The starting design is a nanobody (VHH) against a DUF559 domain-containing protein from Alphaproteobacteria. It lays CDR2 along a target helix, meets the end of that helix with CDR1, and reaches across to a neighbouring strand with CDR3. Every structure and every effect on binding described here is computed, not measured.

Target sequence: MERFKSRARRLRESQTSAEAKLWQALRNRQLARWKLRRQHPVDRYVVDFATLDGKLIIEVDGVTHSSSAEIERDKARTEVLEACGFRVLRVSNTDVYENLEGVLELIETSLRFE

Starting nanobody: EVQLLESGGGEVQPGGSLRLSCAASGFTVSSNPMSWYRQAPGKQREWVSVIGPRGRYLYAESVKGRFTISRDNAKNTLYLQMSSLRAEDTAVYYCARDRSLTSGSPPESWGQGTLVTVKP

The predicted pose of the binder on its target:
């Protein structure tokens, strides 16, 4: 049994928990008409949440962009998703845990004004 | 015609405070997501904060705990209270109606900006 978790494993577990928290909150809101899908494939990527009717992808991102390689990969991912016709909204793990109502209003507003 | 007019910028010492205002006309501030952005010399414009129609707000990590977004519905005005200012906060600050709130999408309308200078 591993006595220590790697930094990458701990980050993945935190992102999974924030994603789960956000998913539960989204199901409890009047957003059911948008038919949000979890872990949805779009082109070469699997995104945290997507609605085809609203053309919106929501990504819960726990990684601070501290390196040029990470920033470039995120930019390339976003460009591909936008080329598929989606808008991409990124929210942080911290905001999901500490300001969930702000995150929910941001998502709801993005769908309402589409 | 939608208009946004920022004011309250100026020169301040590190650790100081300023309050920015954004008077809006042509639409109702409280019915729209409203954002502050800033652009430092030679840098890309970056998002600072947003307040939604129901009054919930989010901040960029670089300003959390130091900046407060608010609005006055009777005056149709958006505010940014800035405290504990640092040299890296030096920028032109823009008020925006930001209905899309997504990557790659510019806000629908912008003000002309107000300059904040934090002296070294």
């Amino acid at each position: 049994m591993e006595r220590f978790k790697s930094r990458a494993r701990r980050l993945r577990e935190s992102q999974t928990s924030a994603e789960a928290k956000l998913w539960q909150a989204l199901r409890n809101r009047q957003l059911a008409r948008w038919k949000l899908r979890r872990q949805h494939p779009v082109d070469r990527y699997v995104v945290d949440f997507a609605t085809l009717d609203g053309k919106l992808i929501i990504e819960v991102d726990g990684v601070t962009h501290s390196s040029s390689a990470e920033i470039e990969r995120d930019k390339a991912r976003t460009e591909v998703l936008e080329a598929c016709g989606f808008r991409v909204l990124r929210v942080s793990n911290t905001d999901v845990y500490e300001n969930l109502e702000g995150v929910l209003e941001l998502i709801e507003t993005s769908l309402r004004f589409e | 015609e939608v208009q946004l007019l920022e004011s309250g910028g100026g020169e301040v010492q590190p650790g100081g405070s300023l309050r920015l205002s954004c008077a809006a006309s042509g639409f109702t501030v409280s019915s729209n997501p409203m954002s502050w952005y800033r652009q430092a010399p030679g840098k890309q414009r970056e998002w600072v904060s947003v307040i939604g129609p129901r009054g919930r707000y989010l901040y960029a990590e670089s300003v959390k705990g130091r900046f407060t977004i608010s609005r006055d519905n009777a005056k149709n005005t958006l505010y940014l209270q800035m405290s504990s200012l640092r040299a890296e906060d030096t920028a032109v600050y823009y008020c925006a109606r930001d209905r899309s709130l997504t990557s790659g999408s510019p806000p629908e309308s912008w003000g002309q900006g107000t300059l904040v200078t934090v002296k070294p």

Numbering is sequential along each chain and follows no antibody scheme. The target helix offers acidic side chains (Glu101, Glu105, Glu108) beside an uncharged surface (Gly102, Leu106, Thr109, Phe113). The binder's Arg54 and Arg56 face the acidic side, while its Pro33, Leu58, Arg99 and Leu101 cover the uncharged one. Binder Ser103 hydrogen-bonds to the target's Glu82 and Val88, and Lys64 of the binder's framework forms a salt bridge with target Asp95.

The first mutant is R99L, in CDR3, where the arginine rests against the target's Phe113. Predicted affinity falls, and the mutant cannot be placed on the target with confidence. Leucine is ordinarily a good partner for an aromatic ring, so the arginine may contribute through its longer reach or its charged, flat tip.

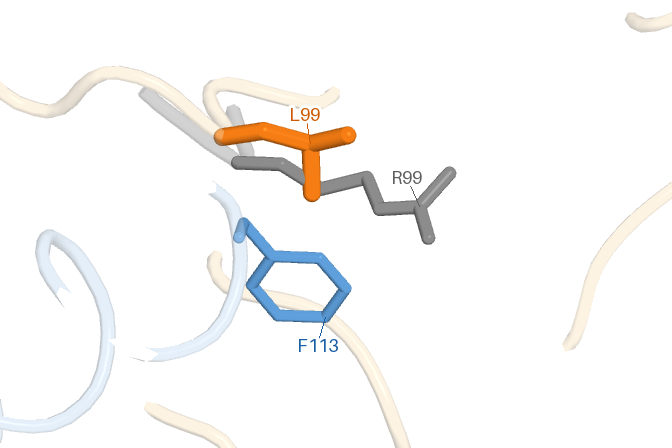
R99L beside target Phe113, with the old side chain in gray, the new one in orange and the target's residues in blue. Throughout, dashed lines are the polar contacts of just the one model drawn; only those that persist from model to model count as bonds in the text.

P33I replaces the CDR1 proline that sits against target Thr109 and Phe113. It is inferior to the starting design by the score. No reliable pose emerges, but a plausible reading is that the compact ring fits this spot and restrains the loop in a way that branched isoleucine cannot.

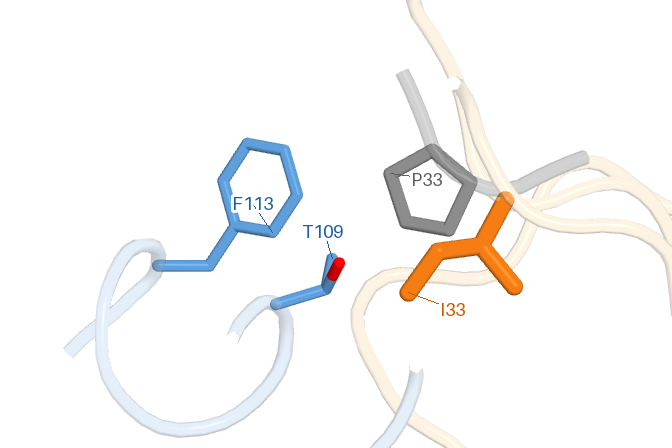
P33I with target Thr109 and Phe113.

In CDR2, Y57T changes a tyrosine whose contact is a backbone hydrogen bond with the target's Asn99. The mutation is predicted to improve binding and is carried forward. Threonine makes the same bond, so the contacts do not explain the gain. A smaller side chain may simply be easier to accommodate in this part of the loop.

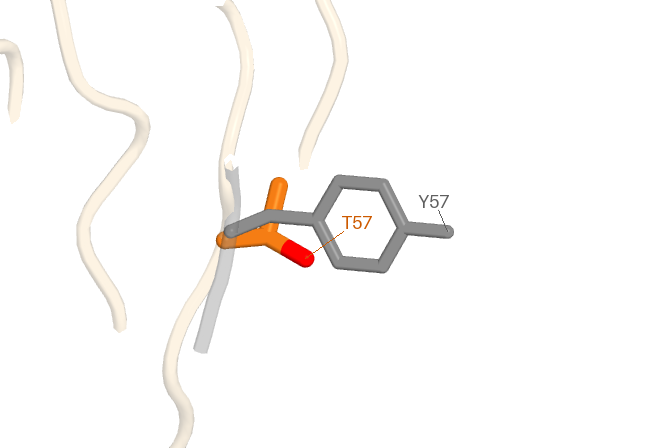
Y57T, with no target residue near enough to be drawn.

S105E puts an acid in place of a CDR3 serine that only grazes target Arg87. Predicted affinity falls relative to the Y57T design. The glutamate finds no lasting partner, not even that arginine, and an unpaired negative charge is probably unwelcome near a largely acidic site.

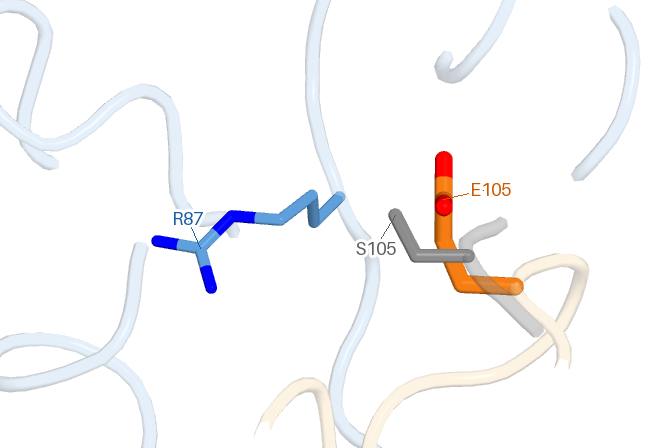
S105E with target Arg87.

R54N alters a CDR2 arginine that forms a salt bridge with target Glu108, lies against Glu105 and makes a backbone hydrogen bond with it. The arginine also sits near the like charge of target Arg29. The mutation is predicted to impair binding severely, and the modelled complex becomes uncertain. Asparagine is short and neutral, so the lost salt bridge and packing likely outweigh any relief from repulsion.

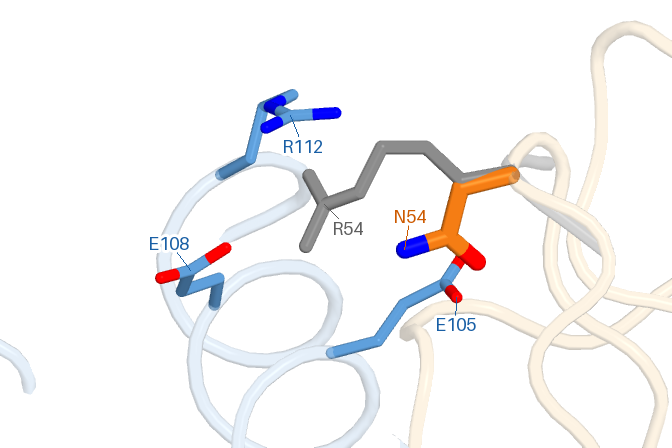
R54N laid onto the earlier design's pose, with target Glu105, Glu108 and Arg112.

R99A trims the binder arginine on target Phe113 to a methyl group. By the score, this mutant is far inferior to the best design so far. It has no trustworthy pose to inspect. Taken with the milder loss for leucine, the result suggests that this position needs a long side chain to cover the ring.

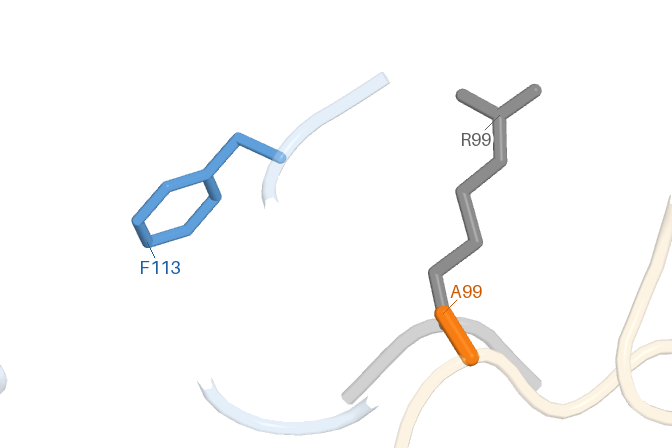
R99A with target Phe113.

T57E returns to the binder position whose backbone bonds to target Asn99. Predicted affinity falls, and threonine stays. The hydrogen bond survives, so the cause seems to lie in the side chain: glutamate is longer than threonine and brings negative charge to a loop that faces acidic target residues.

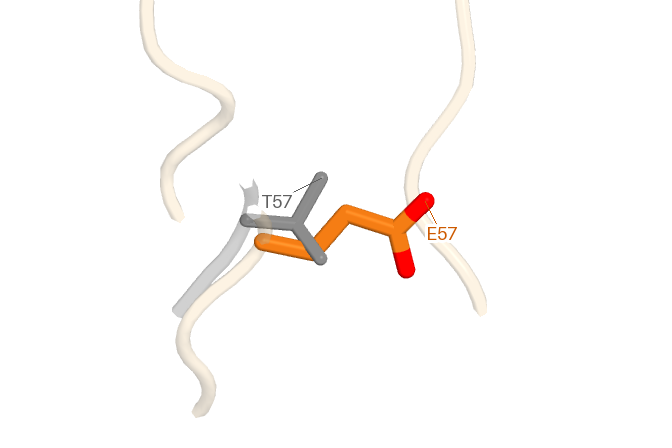
T57E, with no target residue within drawing distance.

G104R adds a large side chain to a CDR3 glycine that makes a backbone hydrogen bond with target Glu82. Predicted affinity falls sharply, and the binder's placement is no longer dependable. Although arginine could in principle pair with that glutamate, the loop probably needs glycine's small size or backbone freedom to lie close to the target.

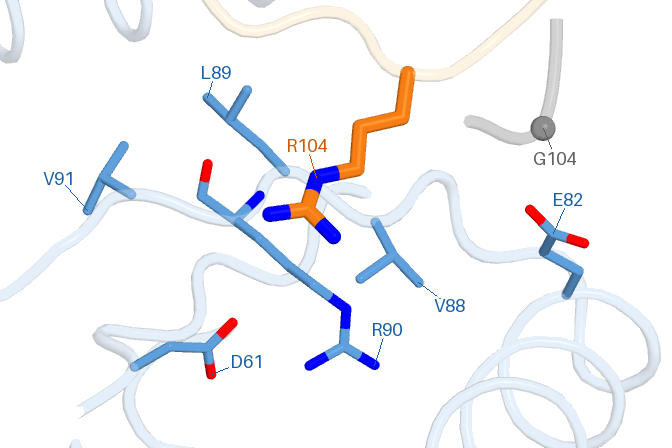
G104R laid onto the earlier design's pose, with target Asp61, Glu82, Val88, Leu89, Arg90 and Val91.

R56N shortens the CDR2 arginine that lies over target Glu101, Gly102 and Glu105 and has a backbone hydrogen bond with the last of these. The mutant is superior by the score, making R56N/Y57T the best design so far. Asparagine keeps the backbone bond and the packing against Glu101 and Gly102, and trades packing against Glu105 for a further hydrogen bond to it. The binder's Pro53 also settles against that glutamate. A short, well-placed hydrogen-bond donor appears to suit this spot better than a long, flexible cation, despite the surrounding acids.

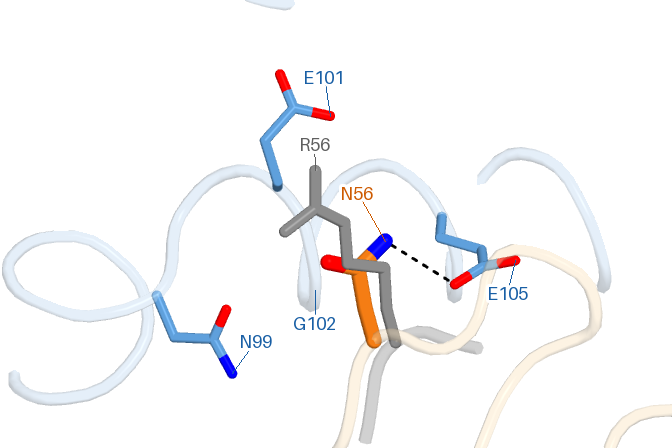
R56N with target Asn99, Glu101, Gly102 and Glu105.

Y59K exchanges a CDR2 tyrosine that has no stable contact with the target. Predicted affinity is about the same, and the mutation is not kept. Lysine finds no partner either, and binder Pro53 loses its packing against target Glu105, which suggests that this contact counts for little.

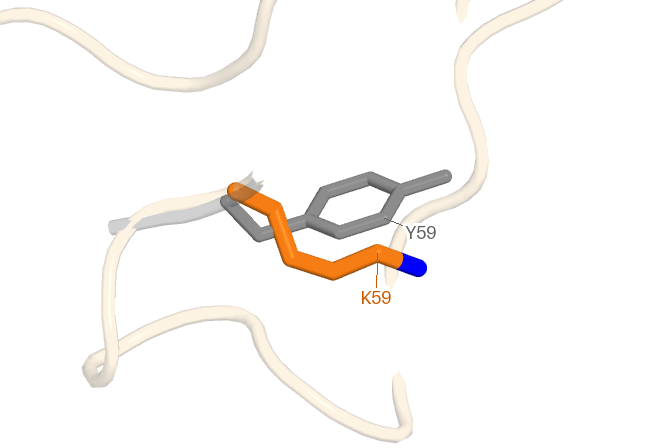
Y59K, with no target residue close enough to show.

T57A removes the hydroxyl and branching from the binder threonine whose backbone bonds to target Asn99. The mutant is about level with the best design so far, so threonine is retained. Alanine preserves the bond. The advantage over tyrosine and glutamate therefore seems to come from being small and neutral, with no particular need for the hydroxyl.

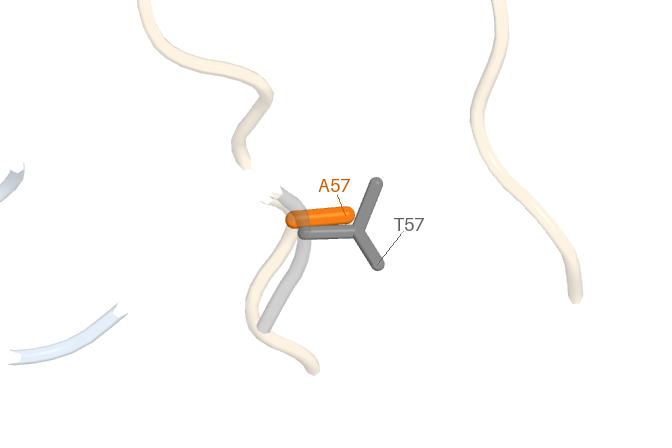
T57A, with no target residue in drawing range.

R54I puts a hydrophobic side chain in place of the binder arginine that engages target Glu105 and Glu108. It is predicted to impair binding greatly, and no convincing arrangement of the complex is found. Isoleucine offers carbon for packing but cannot form a salt bridge, so nonpolar bulk is apparently no substitute for reach and charge.

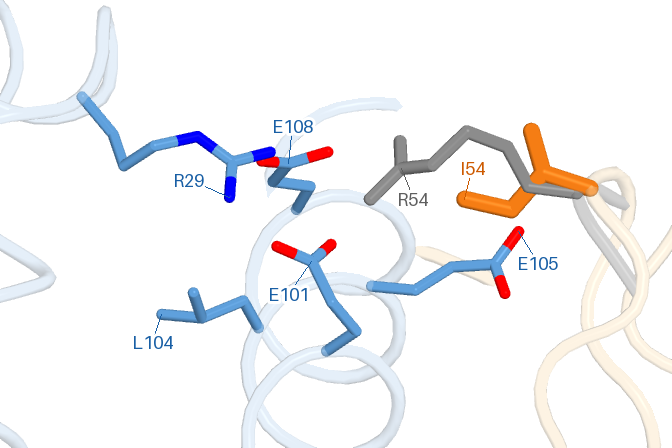
R54I laid onto the earlier design's pose, with target Arg29, Glu101, Leu104, Glu105 and Glu108.

L58I moves the branch point of a CDR2 leucine that touches target Asp95, Gly102 and Leu106. Predicted binding is essentially unchanged, and leucine stays. Isoleucine still covers Gly102 and Leu106 but leaves Asp95, while binder Thr102 comes away from target Leu89. Contact with the nonpolar face of the helix is probably what matters here, and either isomer supplies it.

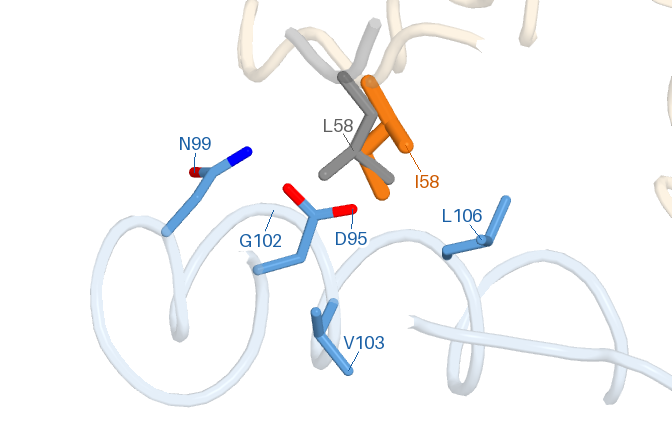
L58I with target Asp95, Asn99, Gly102, Val103 and Leu106.

G52L gives a side chain to a CDR2 glycine that only brushes target Glu105. Predicted affinity rises, and G52L/R56N/Y57T becomes the best design so far. The leucine fits against target Glu105, Leu106 and Thr109, likely filling space that glycine leaves open over the helix. This seems to outweigh the packing lost elsewhere, as the binder's Pro53, Leu58 and Thr102 ease off the target's Glu105, Asp95 and Leu89, respectively.

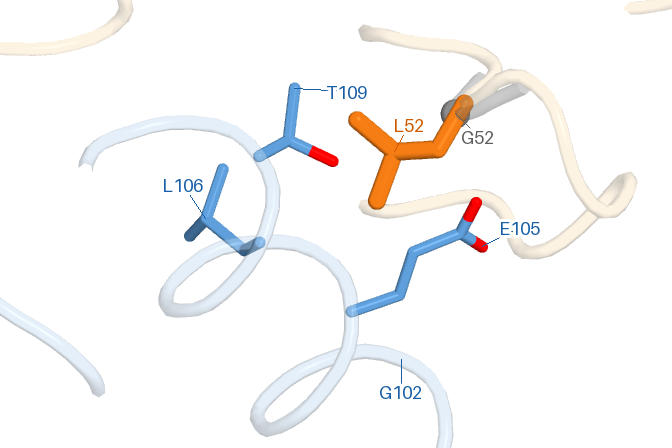
G52L with target Gly102, Glu105, Leu106 and Thr109.

S105T adds a methyl group to a CDR3 serine that, in this design, has no persistent target contact. The mutant is equivalent by the score and is not carried forward. Threonine also stays clear of the target. Elsewhere, binder Thr102 regains target Leu89 and binder Arg54 comes near the like charge of target Arg112, with no evident net effect.

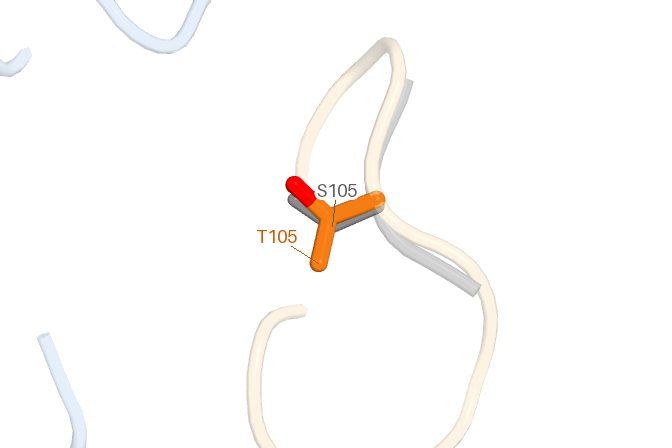
S105T, with no target residue near enough to appear.

P53N replaces a CDR2 proline in glancing contact with target Glu105 and Thr109. Predicted affinity holds about steady, and proline is kept. Asparagine adds a backbone hydrogen bond with Glu105, but binder Pro33 loses target Thr109 and Phe113, binder Leu52 loses Thr109, and binder Arg54 approaches target Arg112. The new bond and the poorer packing may roughly cancel.

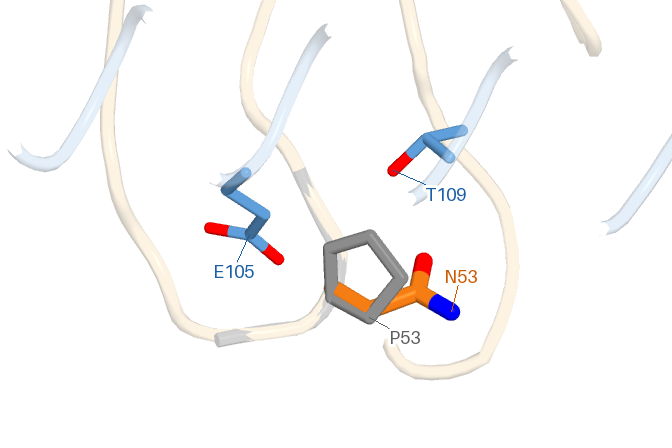
P53N with target Glu105 and Thr109.

R54T tries a small hydroxyl-bearing residue in place of the binder arginine that lies on target Glu105 and pairs with Glu108. The result is far inferior by the score, with no well-defined pose. Threonine fares as asparagine and isoleucine do, which strengthens the inference that this position needs a long, positively charged side chain.

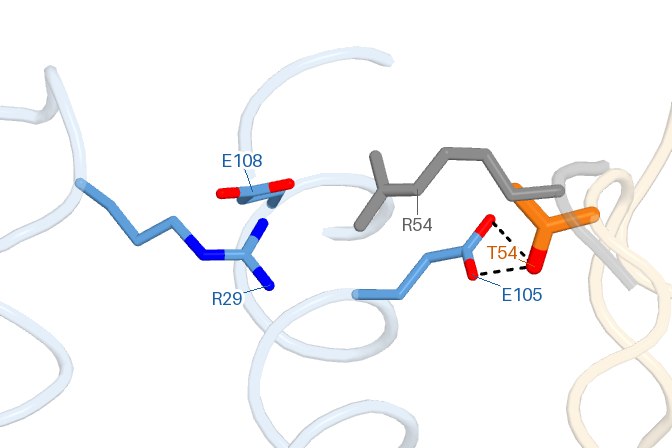
R54T with target Arg29, Glu105 and Glu108.

S103T changes the CDR3 serine that hydrogen-bonds to target Glu82 and to the backbone of Val88, against which it also rests. The mutation is predicted to leave binding much as it is, and serine stays. Threonine reproduces the hydrogen bonds, including the one between the two backbones, though not the packing against Val88. The shared hydroxyl probably makes the two interchangeable.

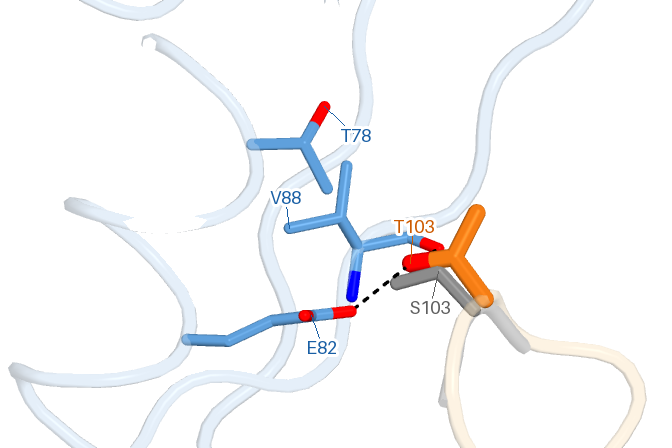
S103T with target Thr78, Glu82 and Val88.

The best design overall is G52L/R56N/Y57T, with all of its mutations in CDR2. It is far superior to the start by the score, and its interface is predicted with confidence.

Final nanobody: EVQLLESGGGEVQPGGSLRLSCAASGFTVSSNPMSWYRQAPGKQREWVSVILPRGNTLYAESVKGRFTISRDNAKNTLYLQMSSLRAEDTAVYYCARDRSLTSGSPPESWGQGTLVTVKP

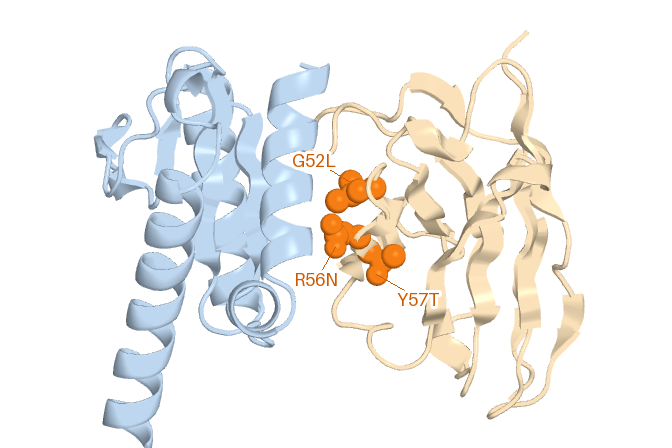
The whole final complex, with the target in pale blue, the binder in pale orange and the side chains that differ from the start as orange spheres.

The predictions favor a binder that covers the uncharged face of the target helix while meeting its glutamates with well-placed polar groups. The cover comes from the binder's Leu52, Leu101 and a leucine or isoleucine at position 58, gathered around target Leu106, and from its Pro33 and long Arg99 at target Phe113. On the acidic side, the binder is best served by Arg54 reaching target Glu108 and by the shorter Asn56 bonding to target Glu105. A small neutral residue suits binder position 57, whose backbone meets target Asn99. At the target's Glu82 and Val88, the favored CDR3 has a small hydroxyl-bearing residue at position 103 followed by glycine. Binder Leu101 and Lys64, the partner of target Asp95, are in contact in both the starting and final designs, but neither is tested by mutation.

The predictions argue against shorter, neutral replacements for the binder's Arg54 or Arg99, isoleucine at its position 33, a bulky residue such as arginine at 104, tyrosine at 57, and glutamate at 57 or 105. Binder positions 53 and 59 tolerate the changes tried without predicted gain. Although the site is acidic, positive charge is not favored everywhere, and at each position the fit of the side chain appears to matter as much as its charge.